Ranking minibinder variants against a bacterial nucleotidyl transferase domain protein

The target was a bacterial polymerase nucleotidyl transferase domain-containing protein.

Target sequence: MSTPHAAAAPLPLPAEPEFNEAEVLRQMVDIIVREADPEAIILFGSRARGEAGVGSDVDLLIIEREPFGLGRSRIGEAARLYQALGDMPVSKDLLLYTRAEAERWRGSLNHVVARALREGRVLYGTD

Starting minibinder sequence: QLTPKELKLPPASQLGLILMRAHFRVEARHFNEAMAHPEELTEEERRIMIEDMRDIEADLEPEERKIL

Predicted starting complex, target first:
Amino acid sequence: MSTPHAAAAPLPLPAEPEFNEAEVLRQMVDIIVREADPEAIILFGSRARGEAGVGSDVDLLIIEREPFGLGRSRIGEAARLYQALGDMPVSKDLLLYTRAEAERWRGSLNHVVARALREGRVLYGTD
Amino acid sequence: QLTPKELKLPPASQLGLILMRAHFRVEARHFNEAMAHPEELTEEERRIMIEDMRDIEADLEPEERKIL
């Protein structure tokens, strides 16, 4: 008579526990630097606060060098970066701001950029 | 359910539009979260946020705006 192997169920698969946040973040930074040449990339949200679970988003503030406007839309640039990051094994939340815009919000009490600058971890460049 | 042919767009353009719309919802969420506590923003900050959100919406193709 065979016994059930509930404890041997594939829920805790070795491939899933091998998620390496630092390596995933490094790969994401490399892709974004190649695609956008930003001034900075800042991790914020639950992962920066040390509160993240396995399924938590990777929240990034990307401080870009060039202004948005005619011929270079913020939402189109975001879509391009989401597509370039499509193979990363995490959910992503990208905020794209210029340095001037980020500095405008830095002192705000509740704007998401201000919170990212206060609470975030610099992955690339300078905040 | 719409396909790239039904939208009259190249397949790569269709993915781009899907991703732009998804990102608009992220921007709208952050806008709404901040505006739920307007006392934590100055009048100038609120005005700039409104204008920024309008600029993001205007960057969507006319067909994207109809869906929204």

All structures and binding outcomes here came from computed models of the interface, not from measurements.

1. The edit D to L at position 59 was unfavorable for predicted binding compared with the starting design, which remained the parent (the best design so far). In the binder's third helix, D59 had rested against S73 in a target loop, whereas leucine leaned on the target's I75. A carboxylate probably suited the serine and nearby backbone better than a side chain unable to form hydrogen bonds.

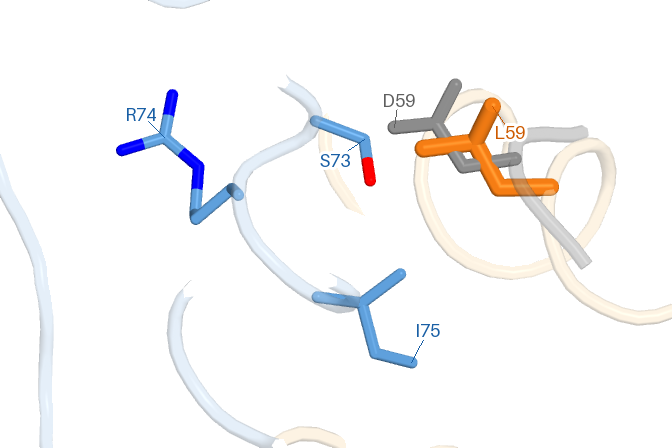
D to L at position 59 near target S73, R74 and I75, with the old side chain gray, the new one orange and target residues blue. Here and below, any dashes link polar atoms that lie close in one sampled model; the text follows the consensus of the predictions, so the two can differ.

2. For M to V at position 49, the computed binding verdict was strongly unfavorable, and the edit was dropped. M49 had reached from the binder's third helix to the target's W105 and H111. The variant could not be placed reliably, so its contacts were unknown. Valine is shorter and branches close to the backbone, so it may have been unable to reach those rings as flexible methionine had.

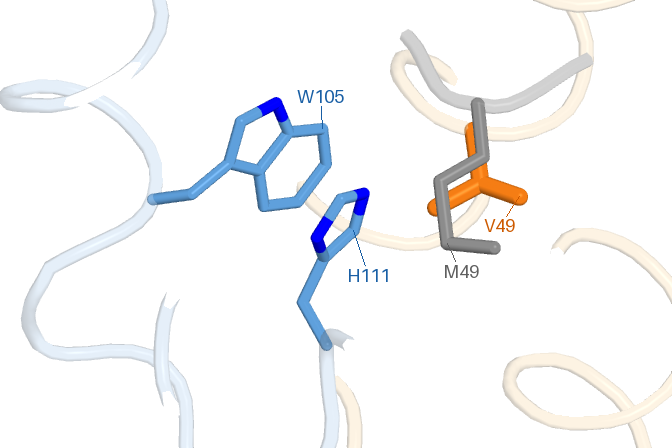
M to V at position 49, overlaid on the parent's pose, with target W105 and H111.

3. Introducing L to G at position 60 decreased the binder's predicted affinity, so the parent stayed. L60 had made a hydrophobic contact with the target's I75, which glycine only grazed. The binder's D59 gained hydrogen bonds to target S73 and the backbone of I75, but these apparently did not make up for the lost packing. Glycine may also have loosened the third helix.

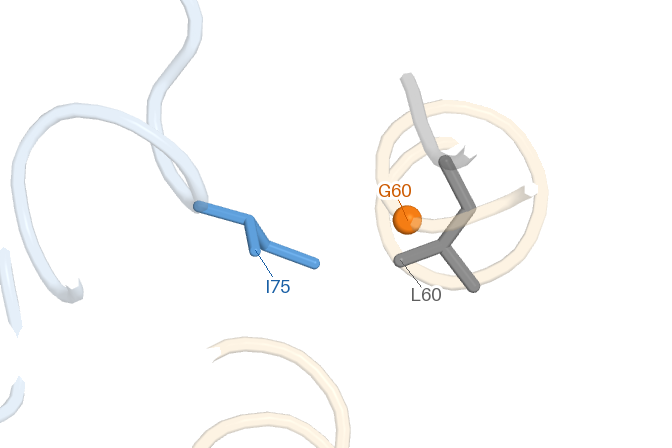
L to G at position 60, beside target I75.

4. Against the parent, M to W at position 20 with E to K at position 45 lost by a wide margin in modelled binding, and neither edit was kept. M20, in the binder's second helix, had lain against target I75, G76 and A79, while E45, in the third, had touched target W105. No dependable binding arrangement emerged for the variant. Tryptophan might have been too bulky against the target helix, but its effect could not be separated from the charge reversal.

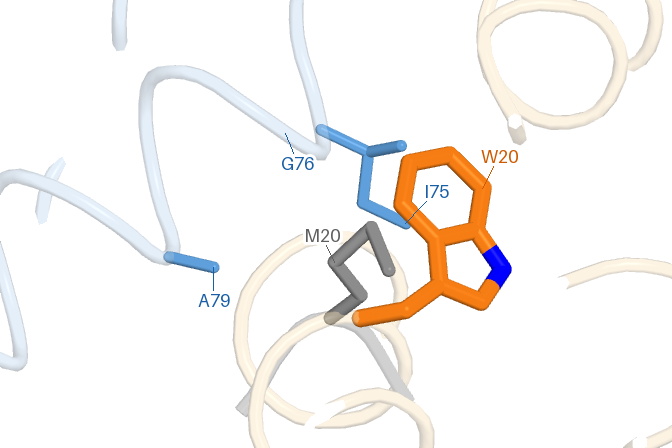
M to W at position 20, overlaid on the parent's pose, with target I75, G76 and A79.

5. Pairing M to T at position 20 with I to L at position 48 had an unfavorable effect on predicted binding, and the parent was retained. The edits replaced the methionine covering target I75, G76 and A79 and the isoleucine lying against target R104 and W105. This design's placement was also uncertain. Short, polar threonine could have been a poor substitute on that nonpolar patch, although neither edit was tested alone.

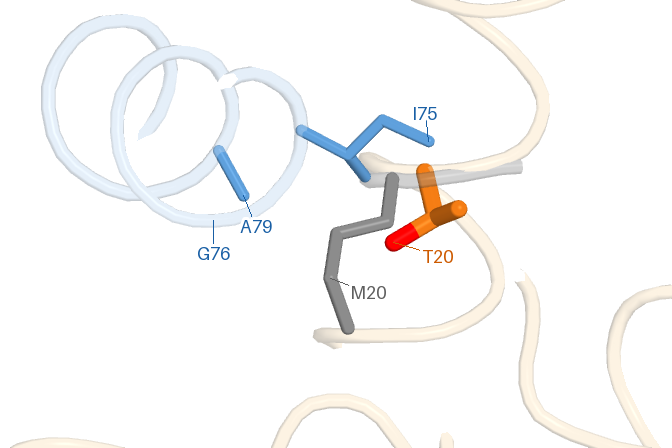
M to T at position 20, with target I75, G76 and A79.

6. For H to Y at position 23, the predicted binding verdict was strongly favorable, and this design became the parent. From the binder's second helix, histidine had contacted target I75, A78 and Y82, with a hydrogen bond to Y82. Tyrosine kept that packing, extended it to target R74, L94, L95 and L96, and hydrogen bonded to the L96 backbone instead. The binder's E27 also gained packing and a hydrogen bond with target Y97. The larger ring probably filled the space between the target's helix and strand more completely.

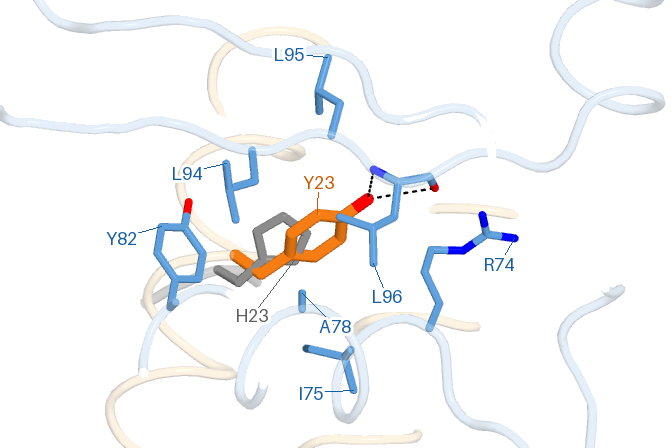
H to Y at position 23, among target R74, I75, A78, Y82, L94, L95 and L96.

7. Introducing V to A at position 26 and E to A at position 27 sharply decreased predicted affinity, so both were discarded. Binder V26 had sat against target D93 and L95, but alanine only brushed D93. Position 27 lost its contacts with target L95 and Y97, and binder Y23 also lost touch with L95. A new hydrogen bond from binder H30 to target D93 did not rescue the design. Trimming both side chains likely left too little covering the target strand.

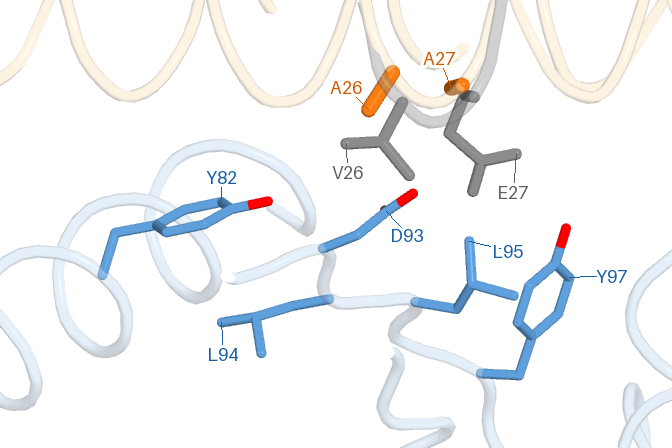
V to A at position 26 and E to A at position 27, with target Y82, D93, L94, L95 and Y97.

8. A to Q at position 22 versus the parent was roughly a tie in computed binding, and alanine stayed. A22 had hardly reached the target's Y82, whereas glutamine lay against that ring and hydrogen bonded to the backbone of target K92. The cost of ordering a flexible polar side chain and stripping away its water may have offset the added contacts.

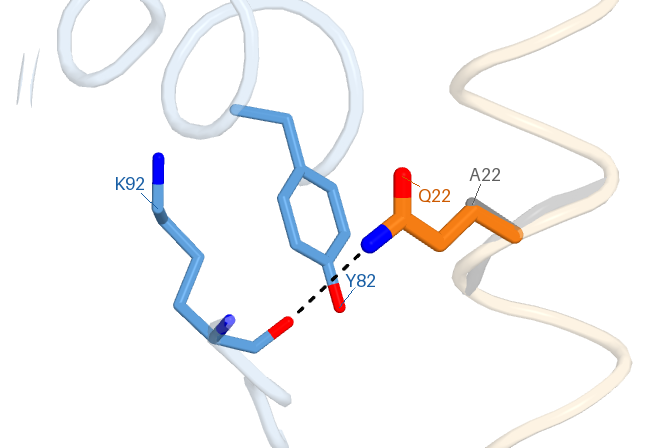
A to Q at position 22, with target Y82 and K92.

9. The edit I to E at position 48 was about neutral for predicted binding and was not carried forward. Like isoleucine, glutamate rested against the target's W105, and it added a salt bridge to target R104. Charge pairs at a protein surface compete with water, which could explain why this one brought no clear benefit.

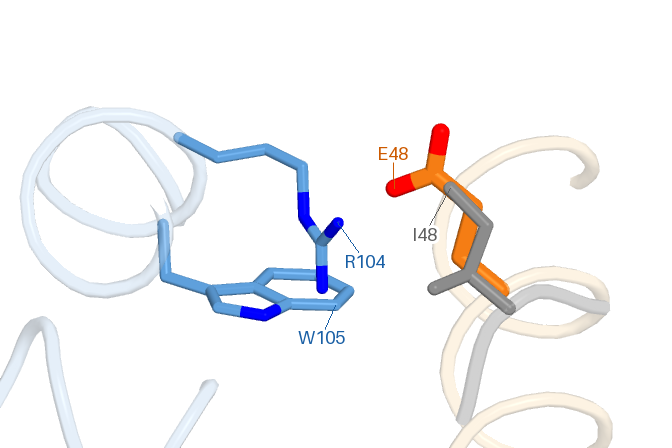
I to E at position 48, with target R104 and W105.

10. For E to V at position 27, the modelled binding verdict was essentially neutral, leaving the parent in place. Valine gave up glutamate's packing and hydrogen bond with target Y97 and only skimmed target L95. Binder Y23 and V26 lost their packing against L95 too, and Y23 lost its hydrogen bond to the target's L96 backbone. Those hydrogen bonds therefore seemed dispensable. The large loss in design 7 may have come from shortening V26, or from shortening both residues together.

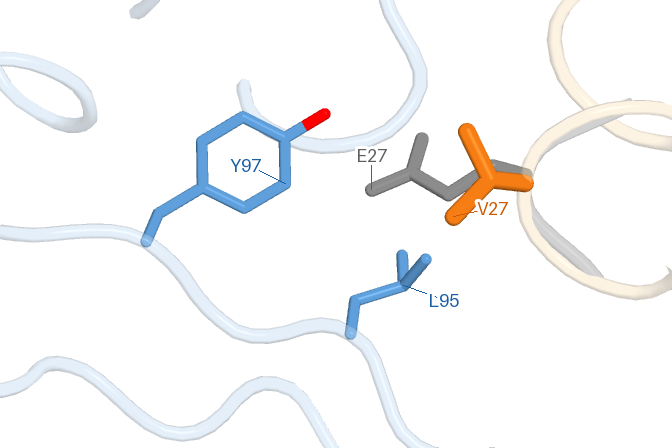
E to V at position 27, with target L95 and Y97.

11. Introducing I to Q at position 48 left expected affinity about unchanged, and isoleucine was retained. Glutamine preserved the contact with target W105, while binder E40 picked up one with target L109. Nonpolar, charged and neutral polar residues had now fared alike at position 48, suggesting that lying against the tryptophan required no particular chemistry at the side chain's tip.

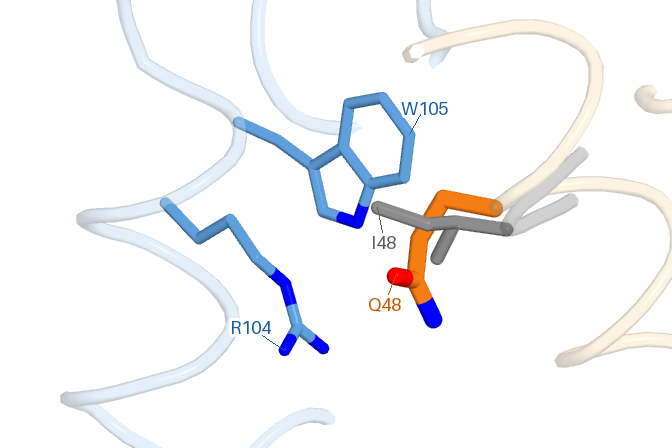
I to Q at position 48, with target R104 and W105.

12. Set against the parent, G to R at position 16 with E to L at position 40 had the advantage in predicted binding, and both edits were carried forward. Glycine had made glancing contact with target A79, and arginine only lightly touched G76 and A79. In the binder's loop, L40 still lay against target N110 but lacked glutamate's hydrogen bond to it. These contacts did not explain the gain. Replacing glycine might have steadied the second helix, but neither edit could be credited individually.

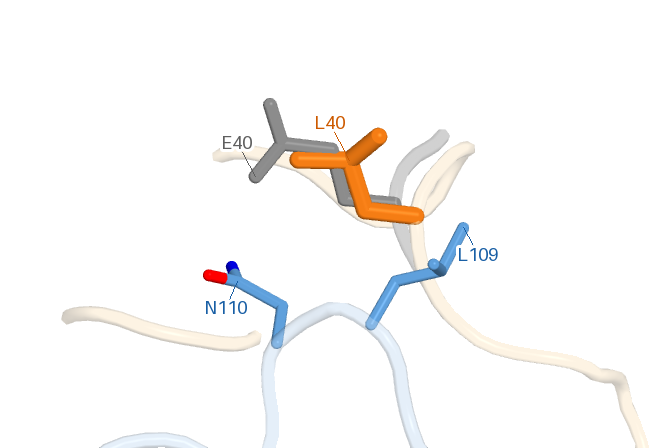
E to L at position 40, with target L109 and N110.

13. On the new parent, A to Q at position 22 had a roughly neutral effect on computed binding and was not adopted. Alanine had no persistent target contact here. Glutamine again reached target Y82 and hydrogen bonded to the K92 backbone, while binder V26 lost its contact with target L95. The same added interactions had thus made little difference in two backgrounds.

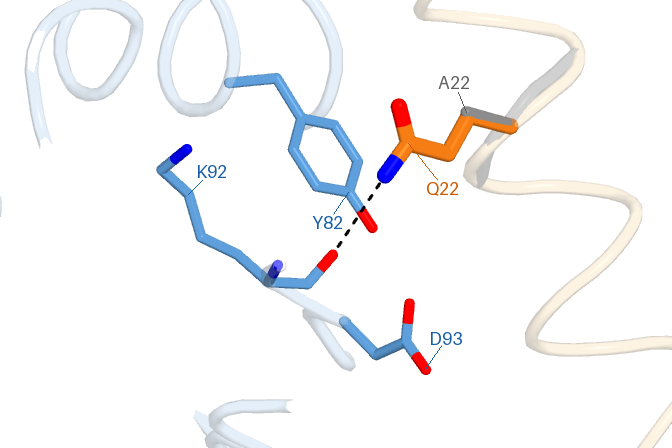
A to Q at position 22, with target Y82, K92 and D93.

14. For P to R at position 62, the predicted binding verdict was favorable, making this design the parent. Proline had made no lasting contact with the target, whereas arginine reached L70 in a target loop. Nearby, binder I56 gained packing against target I75, and binder D59 gained packing and a hydrogen bond with target S73. Proline restricts the backbone and lacks an amide hydrogen, so replacing it may have let the third helix settle more closely, besides supplying a longer side chain.

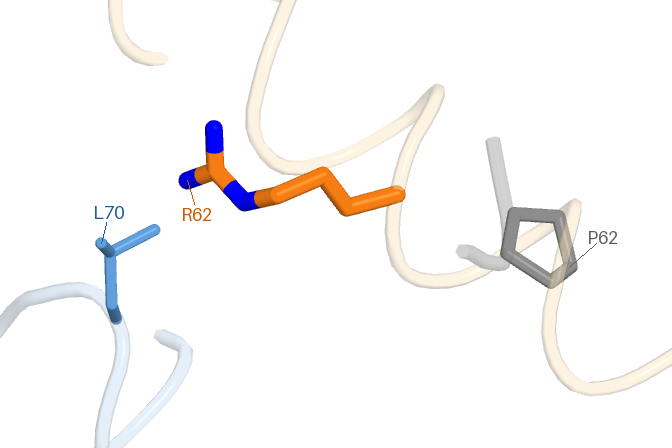
P to R at position 62, beside target L70.

15. Introducing H to S at position 37 left modelled affinity much the same, so histidine stayed. Both side chains made only marginal contact with target N110 from the binder's loop. This position probably sat too far toward the edge of the interface for loss of the ring to matter.

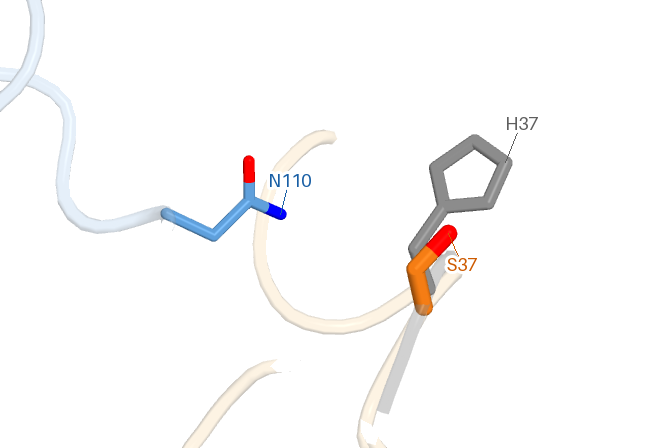
H to S at position 37, beside target N110.

16. H to R at position 30 with E to Q at position 63 came out about level with the parent in predicted binding, and neither was kept. Binder H30 had touched target L95 and V112. Arginine kept V112 and exchanged the L95 contact for a salt bridge with the target's own D59. Binder position 63 lay against target S73 and I75 either way. The new charge pair may simply have balanced the lost packing, though the edits were not separated.

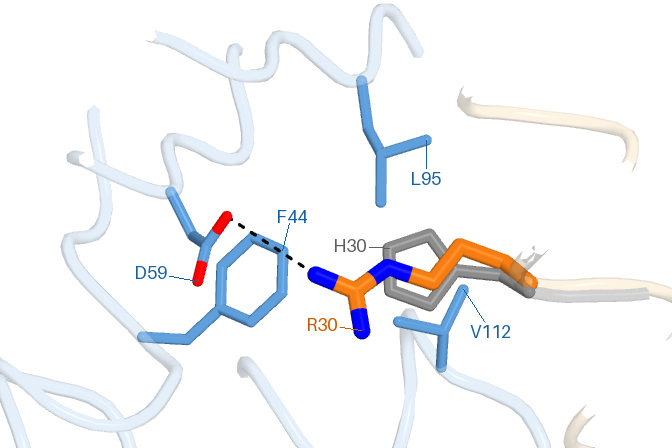
H to R at position 30, with target F44, D59, L95 and V112.

17. Combining A to S at position 22 with E to L at position 63 was about neutral for predicted binding, and the parent stood. Neither alanine nor serine engaged the target consistently, and leucine contacted target S73 and I75 just as glutamate had. Together with design 16, this suggested that position 63 did not depend on a negative charge.

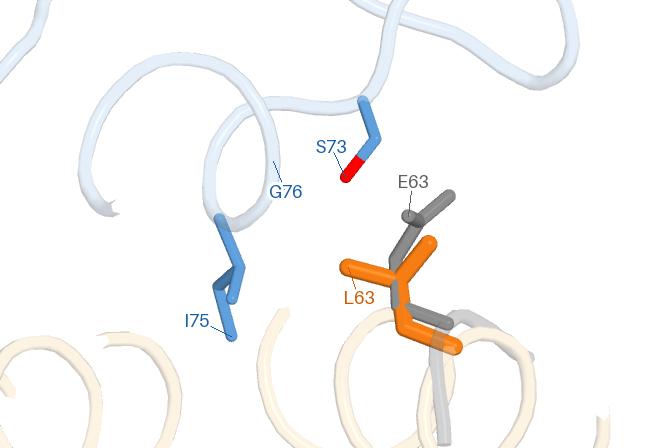
E to L at position 63, with target S73, I75 and G76.

The best design overall was design 14, which had a confidently modelled interface and far better predicted binding than the start. It carried G to R at position 16, H to Y at position 23, E to L at position 40 and P to R at position 62.

Final sequence: QLTPKELKLPPASQLRLILMRAYFRVEARHFNEAMAHPELLTEEERRIMIEDMRDIEADLEREERKIL

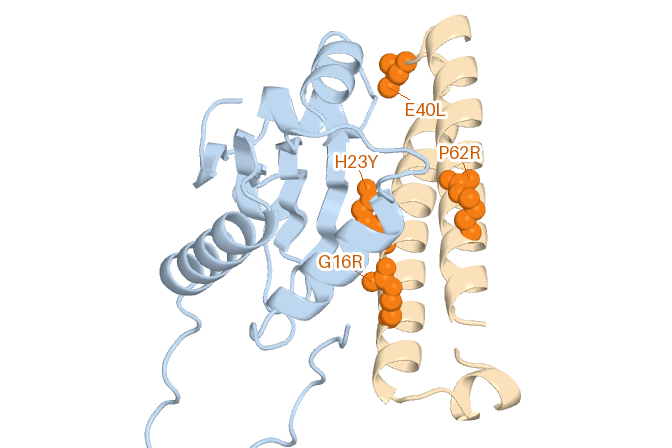
The whole final complex, with the target pale blue, the binder pale orange and side chains that differ from the start as orange spheres.

Above all, the predictions favored tyrosine at binder position 23, spanning the target's helix at I75, A78 and Y82 and its strand at L94 to L96. Around it, binder L15, L19 and M20 supplied nonpolar packing along the target helix, while V26, E27 and H30 covered the strand and R29 paired with target D93. Of these, L15, L19 and R29 were never varied.

On the binder's third helix, the predictions favored long, flexible methionine at 49 against target W105 and H111, polar aspartate at 59 beside target S73, hydrophobic leucine at 60 against target I75, and arginine over proline at 62. Binder R16 and L40 were favored as a pair. Positions 22, 37, 48 and 63 tolerated substitutions, and extra hydrogen bonds or salt bridges did not reliably improve computed binding.

The predictions argued against valine at 49, leucine at 59, glycine at 60, and alanine at both 26 and 27. They also favored leaving M20 in place, although its replacements were only tested alongside other edits.